Target, a HypC/HybG/HupF family hydrogenase formation chaperone from Hadesarchaea archaeon: MCWGVPAKIVKVEGLYAHVDFGGVKKQVLVGVEDIREGEIAVVHAGLIIGKIDEKSLAENLEFYREVIAANFMAEGLSSEEARKRAEEEIKKILQK

Starting binder, a minibinder of 63 residues: MSDEEFLRELARRLVSVVKLADRDPEEALRSFERLLEESRGRPQAREMVAMIRENYERAAARQ

This is the structural model for those sequences.
Amino acid sequence: MCWGVPAKIVKVEGLYAHVDFGGVKKQVLVGVEDIREGEIAVVHAGLIIGKIDEKSLAENLEFYREVIAANFMAEGLSSEEARKRAEEEIKKILQK
Amino acid sequence: MSDEEFLRELARRLVSVVKLADRDPEEALRSFERLLEESRGRPQAREMVAMIRENYERAAARQ
Repeated sequence: MCWGVPAKIVKVEGLYAHVDFGGVKKQVLVGVEDIREGEIAVVHAGLIIGKIDEKSLAENLEFYREVIAANFMAEGLSSEEARKRAEEEIKKILQK
Repeated sequence: MSDEEFLRELARRLVSVVKLADRDPEEALRSFERLLEESRGRPQAREMVAMIRENYERAAARQ
């Protein structure tokens, strides 16, 4: 099934939103209704494909940890560093 | 329909295509091509479809 990287929504500007990926802000296309600043977007291919709340993130923690780690590995981090960074990002999203 | 309305609907359709692509990549490719054809005469819409397709293909290659 389709997967996406969770990222906090920083700002919404029309067809686009700005999201925070582990400290890096990126502009993404909005493909779903009713998104708001502070919500957790699920981003794939530069497109917000959904949103999740903190409960859903916590209930699917292993899945999202792996997704975030895979995203960091695509940026060049080792498997061990990517996993560590993914844990830090999840704590940040959940406001540890 | 206005360009703004067309682009908003197109973004929603792109969500469906991207979600489909992991289980049926050939149908997803056909859907991207269909959206490009439907966007004929609308340069911003065609650019949007091309950008999302390129992003998806780049992400898929890393897997």

Proteins of this family assist in the maturation of [NiFe] hydrogenases. The starting binder meets the target through helix 1 and helix 3. Their shared surface is largely apolar: the binder's Leu7 and Arg8 pack on the target's Leu15, Ala11 and Met48 on Leu29, Val15 on Gly31, Leu47 and Ile49, and Ile52 on Leu29 and Leu47. Polar contacts lie around this core. The binder's Arg12 forms a salt bridge with the target's Glu33, Lys19 hydrogen-bonds to the backbone of Ile49, and Asn55 does the same at Ala45. Structures and outcomes alike are computed, the outcomes being judged from the modelled interface, and nothing here is measured. Each trial alters the current lead, which at first is the starting binder.

The first trial combines p.Glu4Leu, p.Ala11Tyr, p.Leu14Phe and p.Met48Leu. In the current lead, Ala11 and Met48 pack on the target's Leu29, Leu14 only grazes Leu29 and Leu47, and Glu4 has no steady contact. If the binder is given these four mutations, it will likely bind the target far worse. The lead stays unchanged. The model no longer places the binder reliably, so no new contacts can be read; two bulkier aromatic rings on helix 1 may be too large for the space facing Leu29.

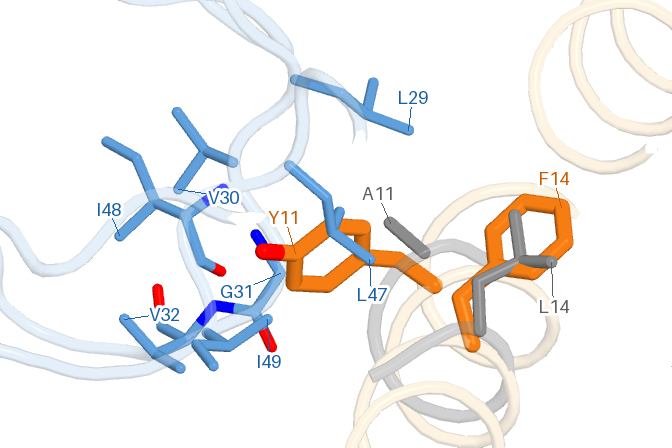
Close-up of p.Ala11Tyr and p.Leu14Phe laid onto the earlier pose, with old side chains in gray, new ones in orange and target residues, including Leu29, Gly31 and Leu47, in blue. In every panel, a dashed line is a polar contact in that particular model; a bond that most other predictions lack is treated as absent in the text.

The second trial introduces p.Arg8Lys, p.Val15Lys, p.Asp22Asn and p.Arg23Lys. Arg8 packs on the target's Leu15 and Val15 on Gly31, Leu47 and Ile49, while Asp22 and Arg23 lie lightly against the first residues of the chain. With the four mutations introduced, the predicted affinity of the binder for the target falls sharply, and the lead stands. The binding pose is lost in the model. A likely contributor is the charge that Lys15 brings to an apolar patch.

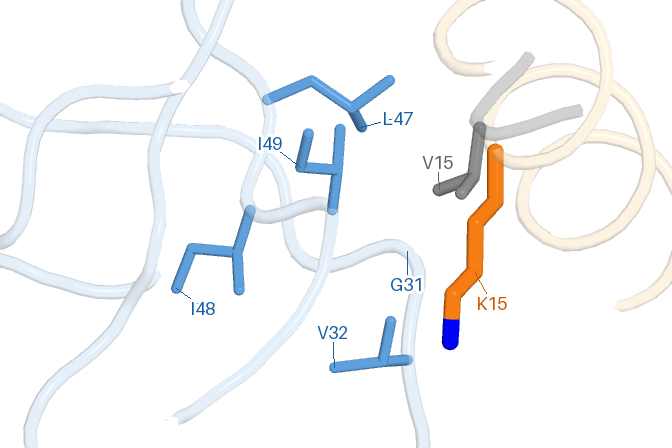
Close-up of p.Val15Lys laid onto the earlier pose, near the target's Gly31, Leu47 and Ile49.

The third trial joins p.Glu4Met, p.Arg12Gly, p.Val15Ala and p.Arg62Lys. Arg12 holds the salt bridge to the target's Glu33, Val15 packs as before, and Arg62 rests on Ala74. Annotation for the binder: this set is predicted to make it bind the target worse, so none of it is kept. Met4 now packs on Leu15 and Ala15 still reaches its three neighbours, but Gly12 merely brushes Gly31. The lost salt bridge is a plausible cause, though the smaller Ala15 may also matter.

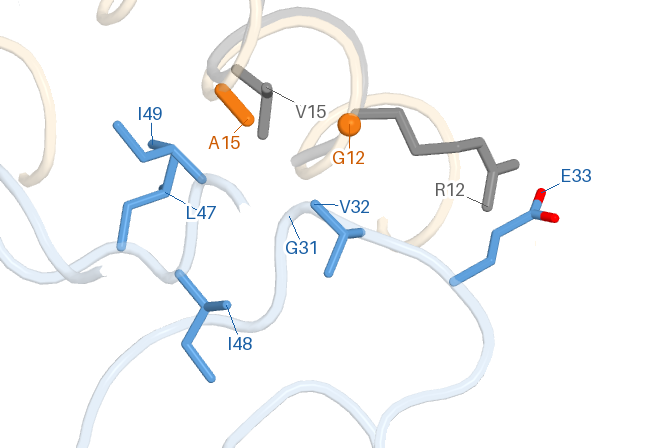
Close-up of p.Val15Ala and p.Arg12Gly, near the target's Gly31, Glu33, Leu47 and Ile49.

The fourth trial makes p.Ala11Val, p.Asn55His and p.Tyr56Lys. Ala11 packs on the target's Leu29, Asn55 hydrogen-bonds to the backbone of Ala45, and Tyr56 lightly meets His44 and Ala45. If the binder carries these mutations, it will likely bind the target no differently, and the lead is retained. Val11 still packs on Leu29, His55 packs on Ala45 and Gly46 without the hydrogen bond, and Lys56 gains one to His44. Elsewhere, the binder's Leu7 and Lys19 lose contacts, so gains and losses may roughly cancel.

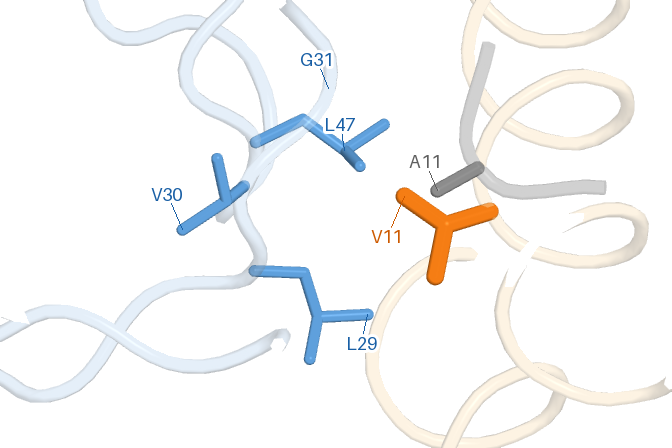
Close-up of p.Ala11Val, near the target's Leu29, Val30, Gly31 and Leu47.

The fifth trial contains p.Val15Ile, p.Arg23Lys, p.Ile52Glu and p.Tyr56Phe. Val15 and Ile52 both pack on the target's Leu47, and Ile52 also on Leu29; Arg23 and Tyr56 are marginal. With this set introduced, the modelled affinity for the target drops by a large margin. The lead is not replaced. No dependable pose remains. Glu52 would set a negative charge against leucines, which probably contributes, but the share of each mutation is unresolved.

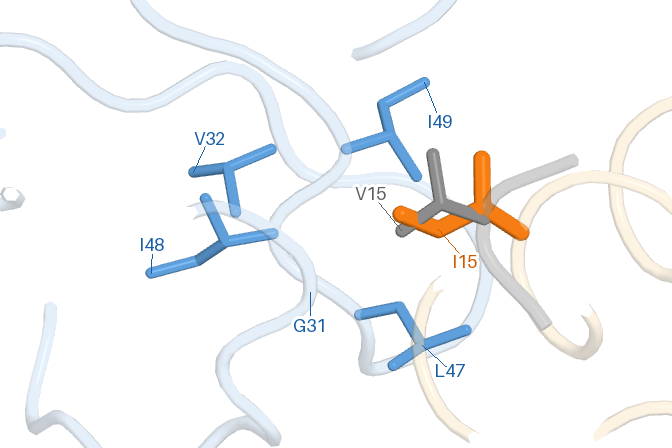
Close-up of p.Val15Ile, near the target's Gly31, Leu47 and Ile49.

The sixth trial brings together p.Ala11Phe, p.Val15His and p.Ala59His. Ala11 packs on the target's Leu29, Val15 on Gly31, Leu47 and Ile49, and Ala59 lies at the margin near His44. Annotation for the binder: the three mutations are expected to make it bind the target far worse, and the lead is unaltered. The prediction gives no trustworthy placement; the added ring bulk at positions 11 and 15 may be poorly accommodated.

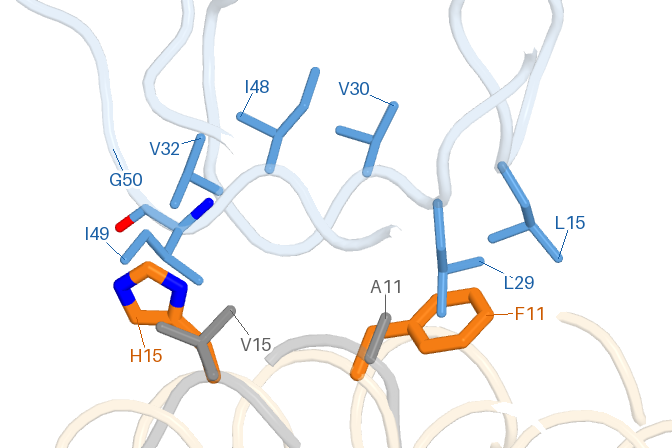
Close-up of p.Ala11Phe and p.Val15His laid onto the earlier pose, near the target's Leu15, Leu29 and Ile49.

The seventh trial pairs p.Arg8Met and p.Ala11Pro with p.Asp22His and p.Ile52Thr. Arg8 packs on the target's Leu15, Ala11 on Leu29, and Ile52 on Leu29 and Leu47, while Asp22 has slight contacts with Met1, Cys2 and Trp3. If the binder is given this set, it will likely bind the target much worse; the lead persists. The interface cannot be modelled with confidence. Proline tends to disrupt a helix, which is a reasonable suspicion for Pro11.

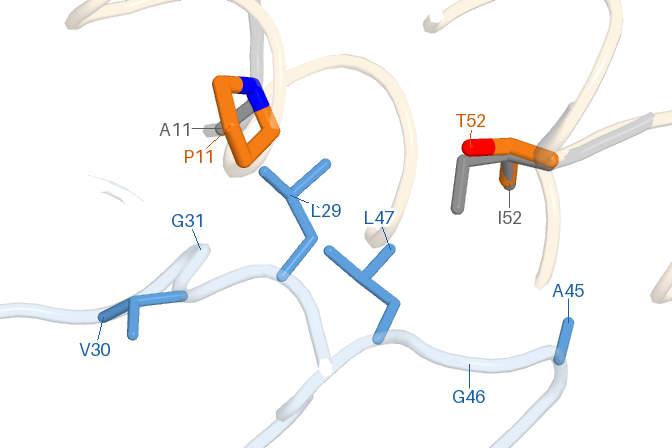
Close-up of p.Ala11Pro and p.Ile52Thr laid onto the earlier pose, near the target's Leu29, Ala45 and Leu47.

The eighth trial comprises p.Val15Ile, p.Ser16Arg and p.Arg23Lys. Val15 packs on the target's Gly31, Leu47 and Ile49, Ser16 has no steady contact, and Arg23 only skims Met1. With these mutations introduced, the predicted affinity for the target again falls far, and the lead remains. The pose is unreliable, and the contacts do not show which mutation is responsible.

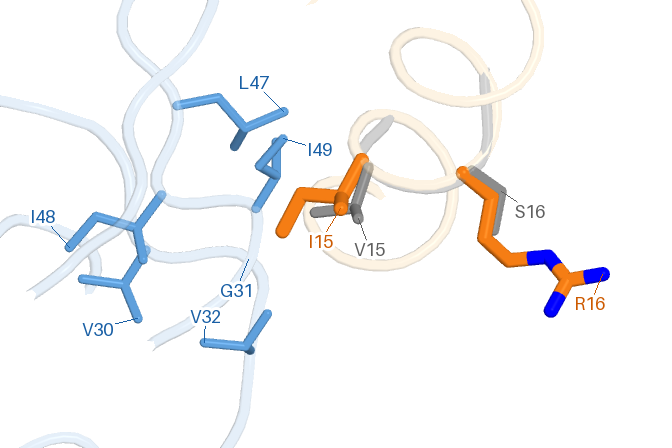
Close-up of p.Val15Ile and p.Ser16Arg laid onto the earlier pose, near the target's Gly31, Leu47 and Ile49.

The ninth trial applies p.Ala11Leu, p.Asp22Glu and p.Arg62Ser. Ala11 touches the target's Leu29 alone, Asp22 lies loosely by Met1, Cys2 and Trp3, and Arg62 packs on Ala74. Annotation for the binder: the trio is predicted to make it bind the target better, and all three mutations pass into the current lead. Leu11 packs on Leu15, Leu29 and Val30, Glu22 packs on Trp3 and hydrogen-bonds to its backbone, and Ser62 has no steady contact. The larger apolar side chain at position 11 probably helps, though the trial does not isolate it.

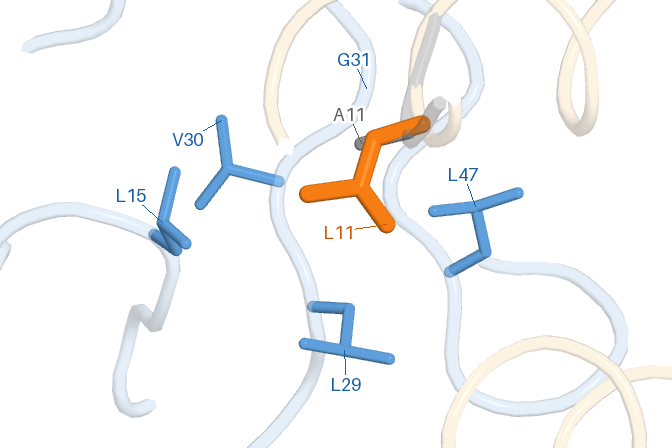
Close-up of p.Ala11Leu, near the target's Leu15, Leu29 and Val30.

The tenth trial adds p.Val15Thr, p.Ile52Leu and p.Asn55Phe to this new lead. Val15 keeps its earlier contacts, Ile52 now packs on the target's Ala45 as well as Leu29 and Leu47, and Asn55 hydrogen-bonds to the backbone of Ala45. If the binder is given the three together, it will likely bind the target far worse, so the lead is kept. No firm pose emerges. Phe55 cannot make the side-chain hydrogen bond of Asn55, which may be part of the loss.

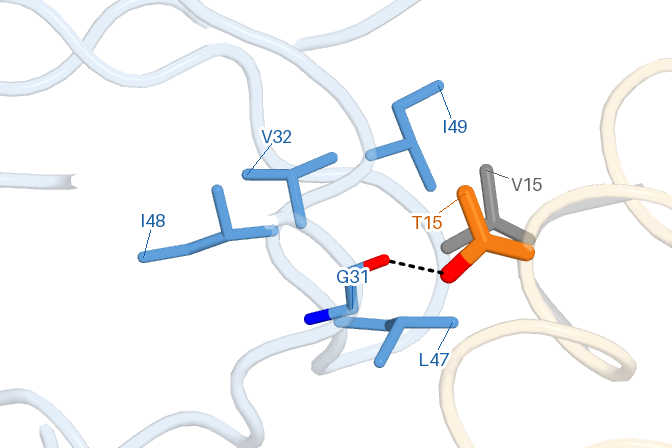
Close-up of p.Val15Thr, near the target's Gly31, Leu47 and Ile49.

The eleventh trial tests p.Leu11Gly, p.Tyr56Asp and p.Gln63Leu. Leu11 packs on the target's Leu15, Leu29 and Val30; Tyr56 and Gln63 make only slight contacts, the latter with Trp3. With the set introduced, the modelled affinity for the target falls steeply, and the lead is unchanged. The complex is not confidently predicted. Gly11 has no side chain to cover the apolar patch, a likely contributor.

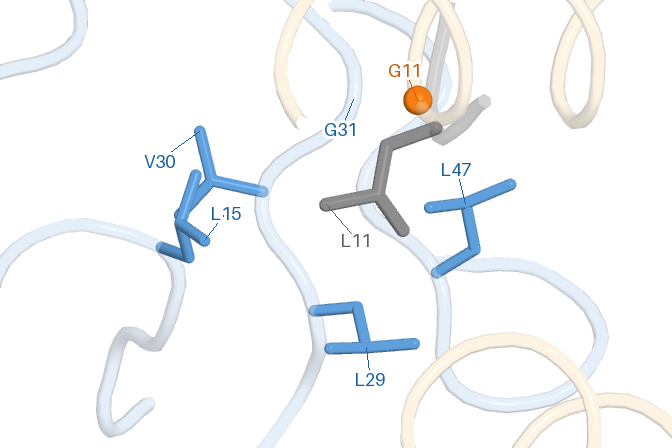
Close-up of p.Leu11Gly, near the target's Leu15, Leu29 and Val30.

The twelfth trial changes the same position by p.Leu11Lys, alongside p.Leu20Asn and p.Arg23Lys. Leu11 has the three apolar contacts just described, whereas Leu20 and Arg23 have no steady ones. Annotation for the binder: these mutations are predicted to make it bind the target far worse, and they are not adopted. Again the pose dissolves in the model, perhaps because Lys11 sets a charge against apolar residues.

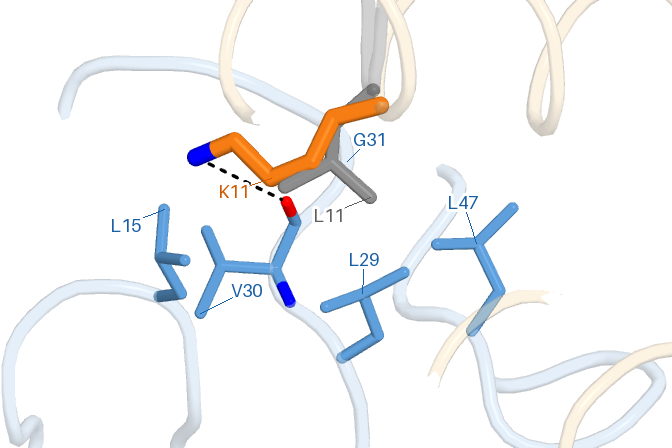
Close-up of p.Leu11Lys, near the target's Leu15, Leu29 and Val30.

The thirteenth trial carries p.Val15Glu, p.Met48Phe, p.Tyr56Lys and p.Ala59Val. Val15 packs on the target's Gly31, Leu47 and Ile49, Met48 on Leu29, Tyr56 is peripheral, and Ala59 has no steady contact. If the binder takes on this set, it will likely bind the target far worse; the lead holds. No contacts can be assigned with confidence. A negative charge at position 15 is ill suited to its apolar neighbours and may well contribute.

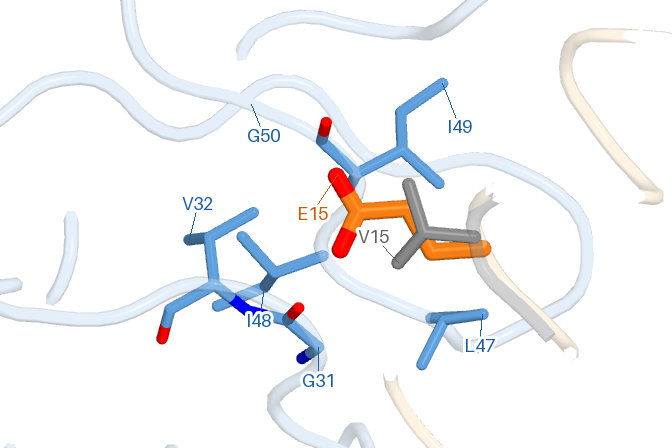
Close-up of p.Val15Glu laid onto the earlier pose, near the target's Gly31, Leu47 and Ile49.

The fourteenth trial consists of p.Asp3Glu, p.Glu9Arg, p.Leu10Ile and p.Ala59Met. None of the four original residues has a steady contact with the target. With them replaced, the predicted affinity of the binder for the target rises, and all four mutations enter the current lead. Met59 packs on His44 and Ala45, while the other three remain without contacts and Lys19 loses its hydrogen bond to Ile49. The new apolar contact of Met59 is the likeliest visible reason, but the other mutations cannot be excluded.

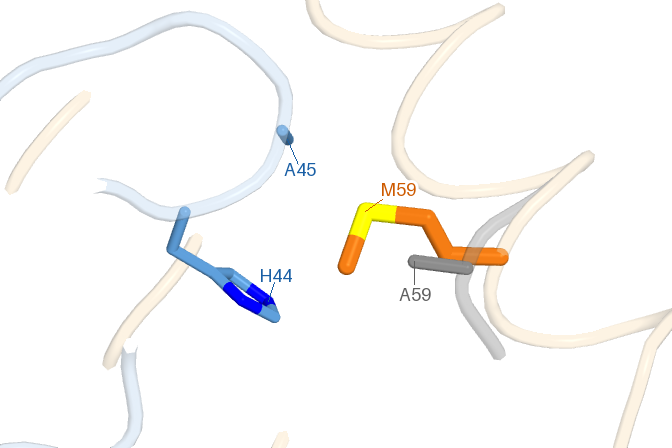
Close-up of p.Ala59Met, near the target's His44 and Ala45.

The fifteenth trial assembles p.Lys19Glu, p.Glu22Gln, p.Met48Lys and p.Tyr56Trp. Lys19 packs on the target's Ile49, Glu22 on Trp3, and Met48 on Leu15, Tyr16 and Leu29, with Tyr56 just reaching Ala45. Annotation for the binder: the set is predicted to make it bind the target no differently, and the lead is left as it is. Glu19 shifts to Cys2, Gln22 hydrogen-bonds to the backbone of Trp3, and Lys48 keeps only Leu29. The gain at position 22 may offset the loss at 48.

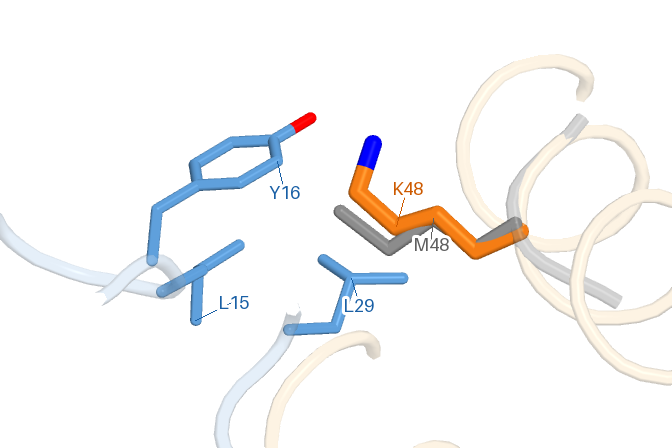
Close-up of p.Met48Lys, near the target's Leu15, Tyr16 and Leu29.

The sixteenth trial unites p.Glu4Met, p.Arg8Ile, p.Arg12Ile and p.Ile52Leu. Arg8 packs on the target's Leu15, Arg12 pairs with Glu33, Ile52 packs on Leu29, Ala45 and Leu47, and Glu4 is free. If the binder is given these mutations, it will likely bind the target far worse, and the lead survives. No reliable pose is found. Ile12 cannot form the salt bridge to Glu33, which is one probable factor.

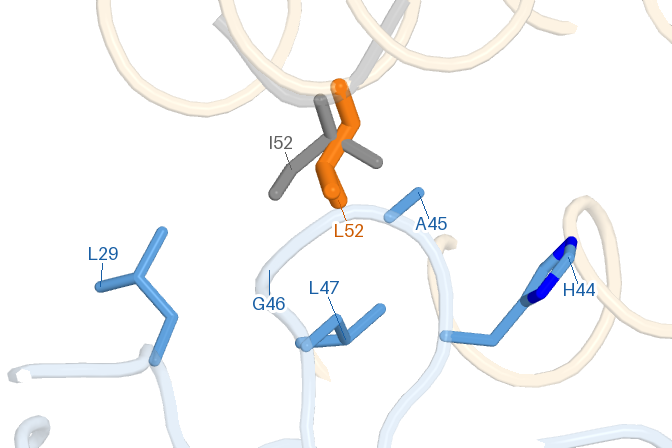
Close-up of p.Ile52Leu laid onto the earlier pose, near the target's Leu29, Ala45 and Leu47.

The overall best is therefore the lead from the fourteenth trial, predicted to bind far better than the starting binder. It carries p.Asp3Glu, p.Glu9Arg, p.Leu10Ile, p.Ala11Leu, p.Asp22Glu, p.Ala59Met and p.Arg62Ser.

Final binder: MSEEEFLRRILRRLVSVVKLAERDPEEALRSFERLLEESRGRPQAREMVAMIRENYERMAASQ

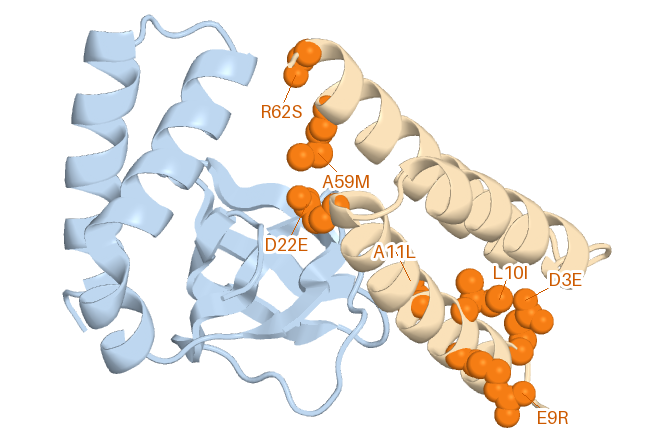
The whole final complex, with the target in pale blue, the binder in pale orange and the side chains that differ from the start as orange spheres.

The predictions favor a binder that covers the target's Leu15, Leu29, Leu47 and Ile49 with fitted apolar side chains. At position 11, leucine belongs to an improving set and valine to a neutral one, whereas tyrosine, phenylalanine, proline, glycine and lysine all occur in sets with large losses. Valine is favored at position 15: every set that replaces it fares worse, whether the substitute is smaller, larger, polar or charged. Isoleucine is likewise favored at 52, since the sets with glutamate, threonine or leucine all fail. Methionine suits position 59, beside His44 and Ala45, with some doubt because it arrives in company.

Around this core, polar groups have specific roles. Arginine at 12 pairs with Glu33, and both sets that remove it lose ground. Asparagine at 55 reaches the backbone of Ala45; histidine is tolerated there in one set, while phenylalanine appears in a failing one. Near Trp3, glutamate or glutamine is acceptable at 22. Position 48 accepts methionine or, in one neutral set, lysine. What the predictions advise against is charge at positions 11, 15 or 52, and aromatic bulk at 11. Because the mutations always come in groups, these preferences remain inferences; p.Arg23Lys, for example, occurs only in failing sets, but always beside a change at position 11 or 15, and cannot be blamed itself.